Scientist: A phenylalanine sits on a helix of our target, a disulfide interchange protein from Aquificales, beside a hydrophobic stretch of strand. We have a 72-residue minibinder for that surface.

The target is: MKRFKYLPIFLILFSLLLNSCNKKETSAKSDKFKVDPLPVIEDAMKNKKYLMVIFESEDCRYCSKLNKEVLSNFKVKEKLIKDNFEVAIVNVYGKRPVIDPESKNDMNEQIFAYVYKVQGFPTIAIFDPTKNYKLLYKITGYLPKDNFINLVDYVGSGCYNKLPFDKYIENNKQC

The starting binder is: NENELRRKIKEAYENLVKLAGGLTEDEIKEQGELFDGIIKSMKSEENLKEYLEYLKEQAKNLSEAIKEEAKQ

The two are predicted to dock like this:
Amino acid sequence: MKRFKYLPIFLILFSLLLNSCNKKETSAKSDKFKVDPLPVIEDAMKNKKYLMVIFESEDCRYCSKLNKEVLSNFKVKEKLIKDNFEVAIVNVYGKRPVIDPESKNDMNEQIFAYVYKVQGFPTIAIFDPTKNYKLLYKITGYLPKDNFINLVDYVGSGCYNKLPFDKYIENNKQC
Amino acid sequence: NENELRRKIKEAYENLVKLAGGLTEDEIKEQGELFDGIIKSMKSEENLKEYLEYLKEQAKNLSEAIKEEAKQ
């Protein structure tokens, strides 16, 4: 890149006012949205994985708490892999392409959040591959790490088809 | 004391879901049963207190956003 070779005002403005040419490759708008949701959704559907969609916004304290304290925890990451989950982070004000797993319709992030009537952040939606990606749960609010793990284990084990969650917990996470 | 916190958390969650809207009666019932299990599995008084404060804060923020939209 010959940024300074010509000394035009336009090149100086690009280098000084904008982030590097790699802005698109490292982050969409913030670190929590650096990974595009569409490839994650497509991978889940192609490989028959459970799809967890987390609806977030840029200025969301508890979205940041979920991402930092739960989703980046190594035990949580191991559980998501073991229980056959993909996790897609959707910006409710974003315009990146997605597919609605239930309807199979192409749309953008804003429309996706609207279709699922997302009003509180974070909202955790789980789509069930064994029922053609029908919405299984839509949970408004942050979940602490241990509760998040218990939910992922409950779904990934198939125990949600056998007994209620409270009984699963009482039965030492067995069905 | 943890049981009192769990009861308060359940009430705060129900208020938040009501404010958020967009669920059918059947979906509210199913989500309520899931949430009962979530509350029951919370292990420490500190985690319960923090989660209660979170739910109250979210309900406040959502209530304020609804009022702001209504003024337009």
């Amino acid at each position: 890149m010959k940024r300074f070779k010509y000394l035009p005002i336009f090149l100086i403005l690009f280098s000084l006012l904008l982030n590097s040419c790699n802005k698109k490759e490292t982050s969409a708008k913030s670190d929590k949205f650096k990974v595009d949701p569409l490839p994650v959704i497509e991978d889940a559907m192609k490989n028959k994985k459970y799809l967890m969609v987390i609806f977030e916004s840029e200025d969301c304290r508890y979205c940041s708490k979920l991402n930092k304290e739960v989703l980046s925890n190594f035990k949580v990451k191991e559980k998501l892999i073991k229980d056959n989950f993909e996790v897609a982070i959707v910006n409710v004000y974003g315009k990146r392409p997605v597919i609605d797993p239930e309807s199979k319709n192409d749309m953008n992030e804003q429309i996706f959040a609207y279709v699922y009537k997302v009003q509180g952040f974070p909202t955790i939606a789980i789509f069930d591959p064994t029922k053609n990606y029908k919405l299984l749960y839509k949970i408004t609010g942050y979940l602490p790490k241990d509760n998040f793990i218990n939910l992922v284990d409950y779904v990934g084990s198939g125990c949600y088809n056998k007994l209620p969650f409270d009984k699963y917990i009482e039965n030492n996470k067995q069905c | 004391n943890e049981n009192e916190l769990r009861r308060k958390i359940k009430e705060a969650y129900e208020n938040l879901v009501k404010l958020a809207g967009g669920l059918t009666e059947d979906e509210i019932k199913e989500q309520g049963e899931l949430f009962d299990g979530i509350i029951k599995s919370m292990k420490s008084e500190e985690n319960l207190k923090e989660y209660l404060e979170y739910l109250k804060e979210q309900a406040k923020n959502l209530s304020e956003a609804i009022k702001e939209e209504a003024k337009q």

Colleague: That is the target's Phe165. The binder's second helix covers it, while the third lies against the target's Tyr62 and Tyr142. Every structure and outcome here is a computed prediction, not a measurement. Each step mutates the best binder so far, the parent sequence.

Scientist: What does leucine 62 to methionine do to affinity?

Colleague: Predicted affinity stays about level. This third-helix residue goes from grazing the target's Gln119 to packing against it, but the binder's Tyr51 loses a backbone hydrogen bond, so the effects may cancel. We keep leucine.

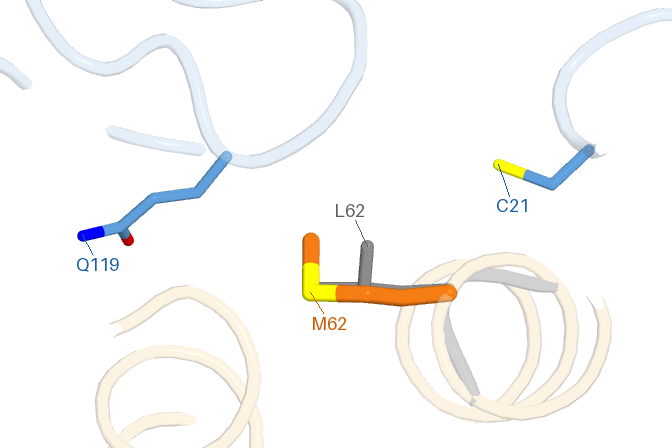
Leucine 62 to methionine near the target's Cys21 and Gln119, with the old side chain gray, the new one orange and target residues blue. Dashes in these pictures mark polar contacts in a single prediction; the description keeps to bonds found in a majority of the models.

Scientist: Does binding rise with leucine 19 to isoleucine?

Colleague: No, it stays flat in the prediction. Both first-helix side chains only brush the target's Gln119, so moving the branch point probably matters little. Leucine stays.

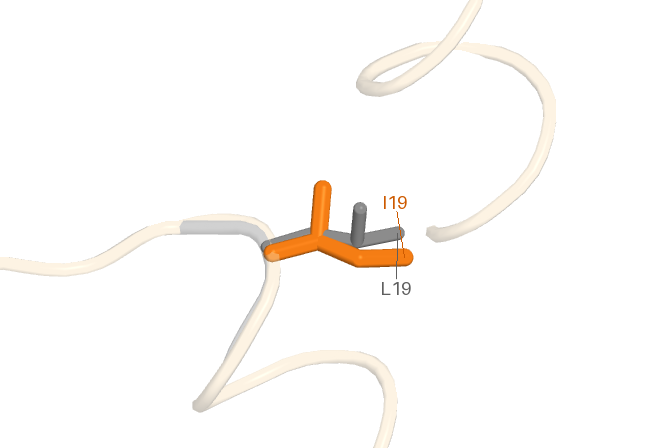
Leucine 19 to isoleucine, with no target residue close enough to draw.

Scientist: Does leucine 34 to methionine damage binding?

Colleague: It doesn't; predicted binding improves greatly, and this becomes the parent sequence. On the second helix, methionine keeps leucine's contacts with the target's Tyr137, Ile139 and Phe165 but leaves Leu151. The binder shifts, giving up some strand contacts while its Ala20, Gly22 and Leu23 engage the target's loop at Lys117 and Gln119. A flexible hydrophobic chain may ease that reseating.

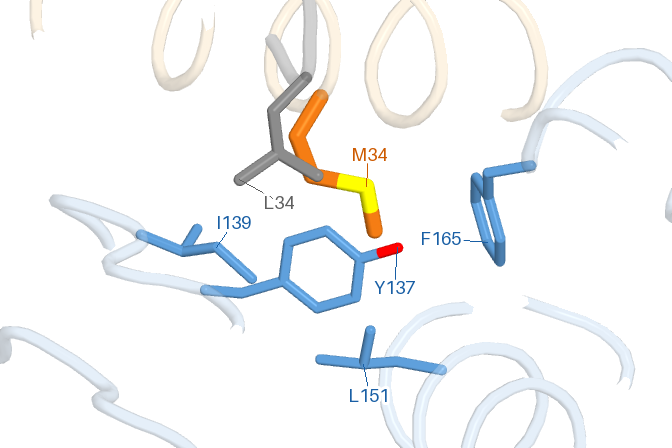
Leucine 34 to methionine among the target's Tyr137, Ile139, Leu151 and Phe165.

Scientist: What does methionine 34 to isoleucine do?

Colleague: It leaves predicted affinity about the same, and methionine stays. Isoleucine covers the same hydrophobic patch and regains the target's Leu151. So flexibility isn't essential, and leucine's particular shape may be the poorer fit.

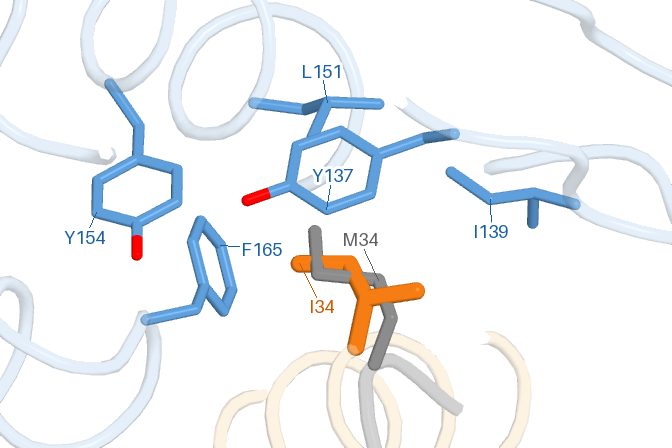
Methionine 34 to isoleucine beside the target's Tyr137, Ile139, Leu151 and Phe165.

Scientist: Does binding rise after glutamine 31 to threonine?

Colleague: No, it is predicted to fall, so we keep glutamine. From the second helix it lightly touches the target's Gln119, Lys138 and Thr140, whereas threonine reaches only Lys138. A longer polar chain may bridge that gap better.

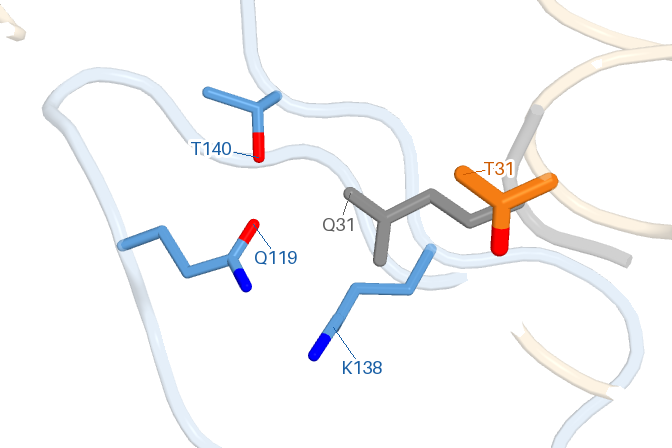
Glutamine 31 to threonine near the target's Gln119, Lys138 and Thr140.

Scientist: Is tyrosine 54 to arginine harmful?

Colleague: It is; predicted binding suffers badly, and we drop the mutation. This third-helix tyrosine rests against the target's Tyr62, Phe121, Thr140 and Gly141, hydrogen bonding to the Phe121 backbone. With arginine, the binder has no reliable placement. A long, positive chain may be unwelcome near the target's Lys65.

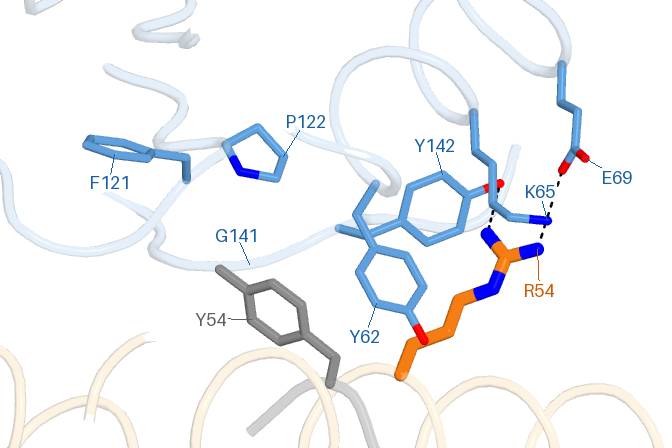
Tyrosine 54 to arginine by the target's Tyr62, Lys65, Phe121 and Tyr142.

Scientist: How does isoleucine 66 to glutamine affect affinity?

Colleague: It sharply reduces predicted affinity, so isoleucine stays. That third-helix residue has no lasting target contact, and glutamine merely skims the target's Gln119. Yet the binder moves, and its Leu23 and Glu27 release the target's Lys117. Perhaps isoleucine supports the binder's own core, where a polar group fits poorly.

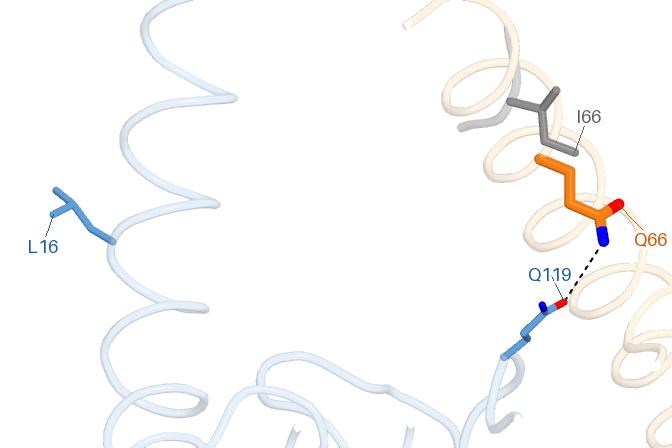
Isoleucine 66 to glutamine near the target's Leu16 and Gln119.

Scientist: Does asparagine 61 to aspartate raise binding?

Colleague: No, modelled binding falls steeply, and we keep asparagine. This third-helix position loses only a faint touch on the target's Ser20, but the binder shifts and its Met34 leaves the target's Ile139. The contacts don't explain why the added charge costs so much.

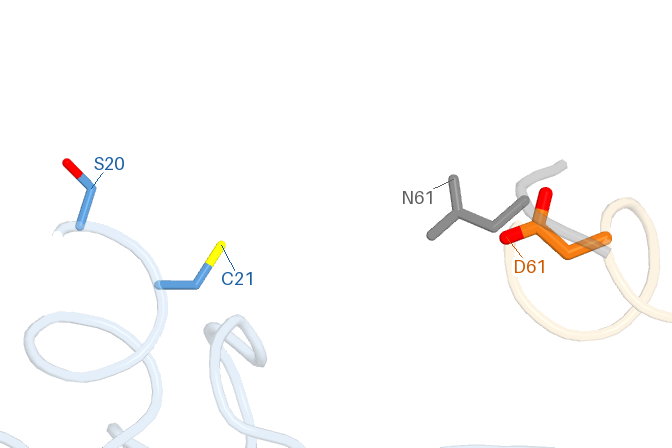
Asparagine 61 to aspartate near the target's Ser20 and Cys21.

Scientist: Does glutamate 64 to methionine hurt?

Colleague: It doesn't; predicted binding is stable. Neither side chain keeps hold of the target from this spot on the third helix, so the charge seems dispensable. The parent sequence stands.

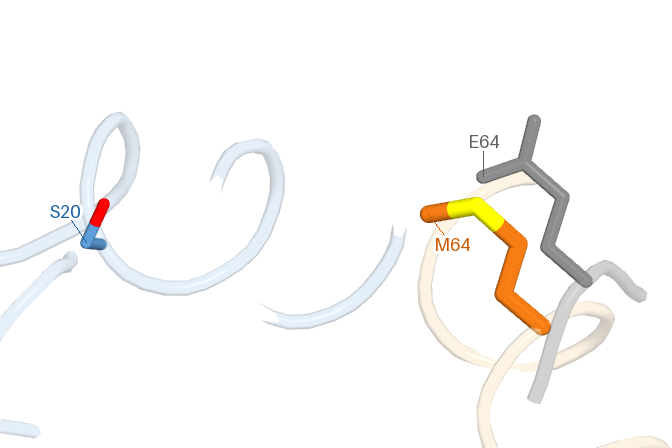
Glutamate 64 to methionine near the target's Ser20.

Scientist: What does glycine 37 to serine do to affinity?

Colleague: It raises predicted affinity, and we carry it forward with Met34. Glycine scarcely meets the target's Phe165 and Asp166, while serine packs against both and hydrogen bonds to Asp166. Its hydroxyl suits that carboxylate, and replacing glycine may also steady the second helix.

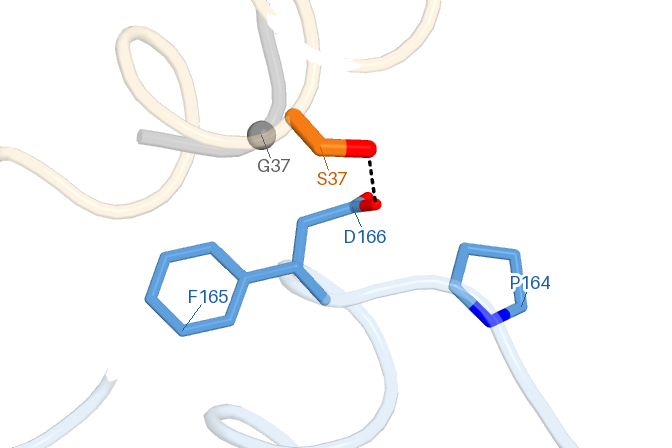
Glycine 37 to serine beside the target's Pro164, Phe165 and Asp166.

Scientist: Does binding rise with glutamine 58 to methionine?

Colleague: No, it falls in the prediction, so glutamine stays. From the third helix, it lies against the target's Gly120 and hydrogen bonds to the Phe121 backbone. Methionine only grazes them and has no amide to offer, which likely explains the loss.

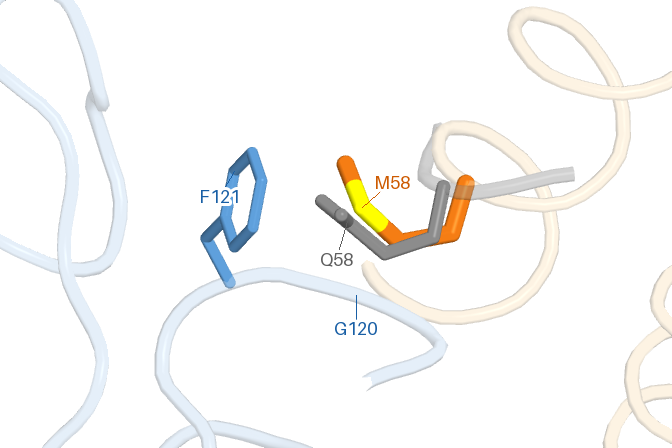
Glutamine 58 to methionine at the target's Gly120 and Phe121.

Scientist: Does glutamate 69 to valine damage binding?

Colleague: It doesn't; computed binding holds steady. Glutamate, near the third helix's end, has no persistent target contact. Valine meets Ile12 and Leu16 in the target's greasy amino-terminal stretch, with no clear benefit, so we keep glutamate.

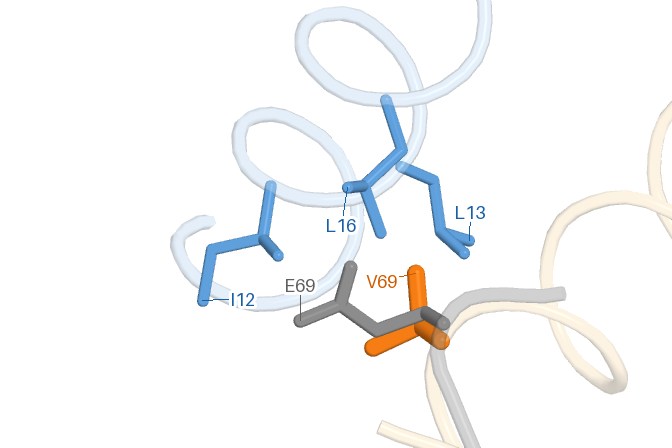
Glutamate 69 to valine by the target's Ile12, Leu13 and Leu16.

Scientist: What does glutamate 69 to arginine do?

Colleague: It leaves predicted affinity essentially alone. Arginine finds no steady partner on the target either, so the sign of the charge seems unimportant here. The parent sequence is unchanged.

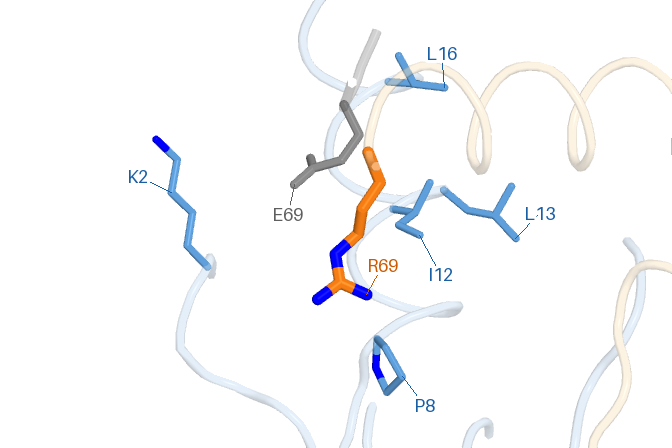
Glutamate 69 to arginine near the target's Lys2, Pro8, Ile12 and Leu16.

Scientist: Does alanine 20 to glutamate strengthen binding?

Colleague: No, predicted binding weakens, and alanine stays. Both pack against the target's Gln119 from the first helix, but with glutamate the binder's Gln31 loses the hydrogen bond it now makes to that residue. The larger, charged chain may crowd the loop.

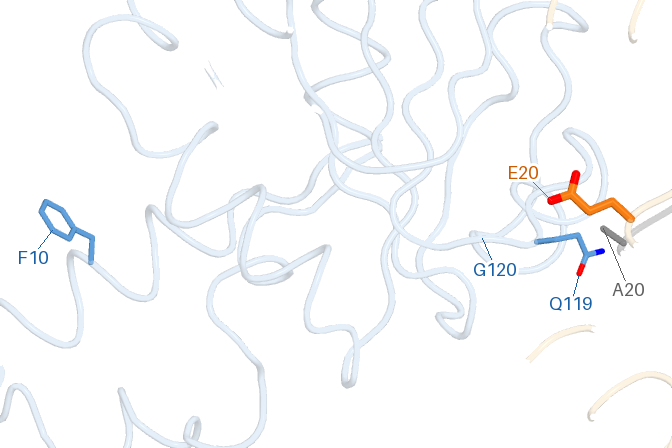
Alanine 20 to glutamate near the target's Phe10, Gln119 and Gly120.

Scientist: Is valine 17 to leucine damaging?

Colleague: It is; modelled binding suffers greatly, so we keep valine. Its slight touch on the target's Gln119 disappears, as does the hydrogen bond there from the binder's Gln31. Leucine may disturb how the first helix sits, though those losses hardly explain so large a drop.

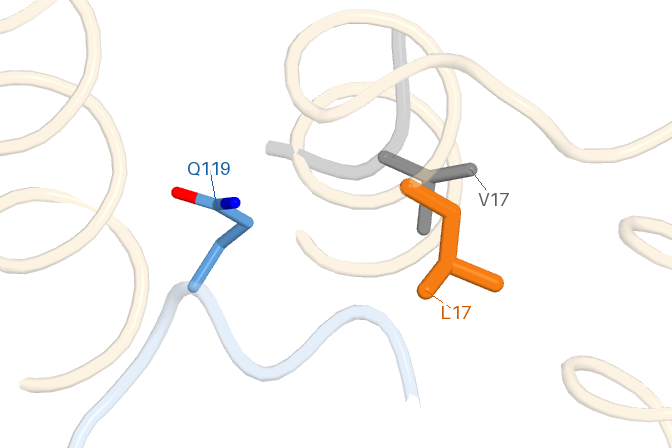
Valine 17 to leucine near the target's Gln119.

Scientist: How does glutamate 69 to methionine change affinity?

Colleague: Predicted affinity hardly moves, and glutamate stays. Methionine makes no lasting target contact either, which fits a tolerant position outside the main interface.

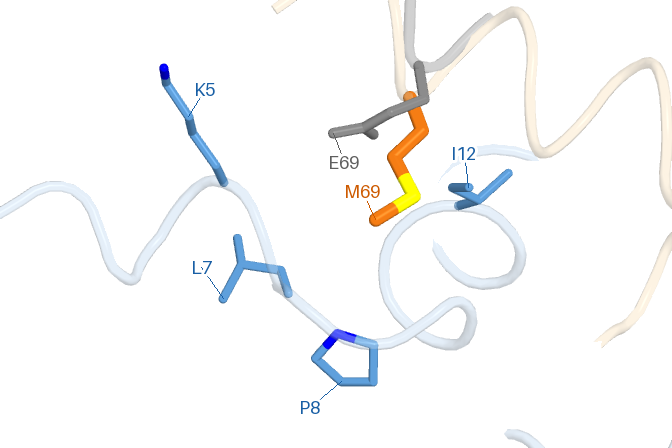
Glutamate 69 to methionine near the target's Lys5, Leu7, Pro8 and Ile12.

Scientist: Does binding rise after tyrosine 54 to serine?

Colleague: Yes, it is predicted to rise, and this becomes the parent sequence. Tyrosine hydrogen bonds to the target's backbone at Phe121, Pro122 and Gly141. Serine gives those up, stays against Tyr62, and packs on Tyr142 while bonding to its backbone. The binder's Asn47 also gains a hydrogen bond to the target's Asn147. Given arginine's result, a small, neutral polar group may let the helix settle better.

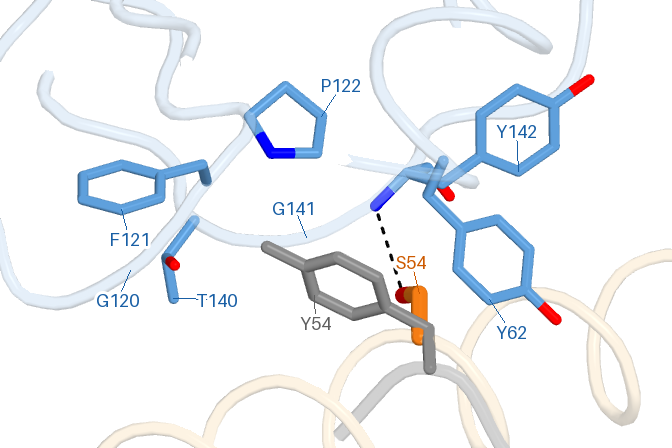
Tyrosine 54 to serine among the target's Tyr62, Phe121, Pro122, Gly141 and Tyr142.

Scientist: Which design is best overall?

Colleague: The one with Met34, Ser37 and Ser54. It is predicted to bind far better than the start, with a confidently modelled interface.

Its sequence is: NENELRRKIKEAYENLVKLAGGLTEDEIKEQGEMFDSIIKSMKSEENLKEYLESLKEQAKNLSEAIKEEAKQ

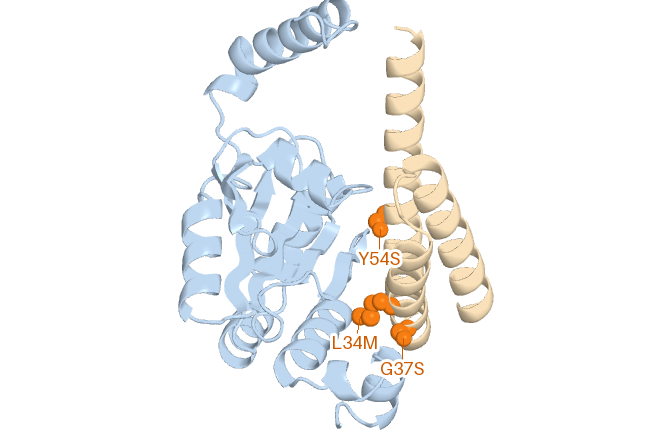
The final complex, with the target pale blue, the binder pale orange and side chains that differ from the start as orange spheres.

Scientist: So what does this target want from a binder?

Colleague: The predictions favor hydrophobic cover for the target's Tyr137, Ile139 and Phe165, from methionine or isoleucine at binder position 34 together with Ile38. They favor serine at binder position 37 for the target's Asp166, and at 54 for the Tyr142 backbone. The binder's Gln31 and Gln58 supply long polar chains for the target's loop from Gln119 to Pro122. Around the rim, the binder's Glu27, Glu50 and Glu57 pair with the target's Lys117, Lys65 and Arg61, respectively.

In the binder, the predictions argue against arginine at 54, aspartate at 61, glutamine at 66, and enlarging Val17 or Ala20, so even residues with little target contact can matter. The mutations at 19, 62, 64 and 69 make little predicted difference.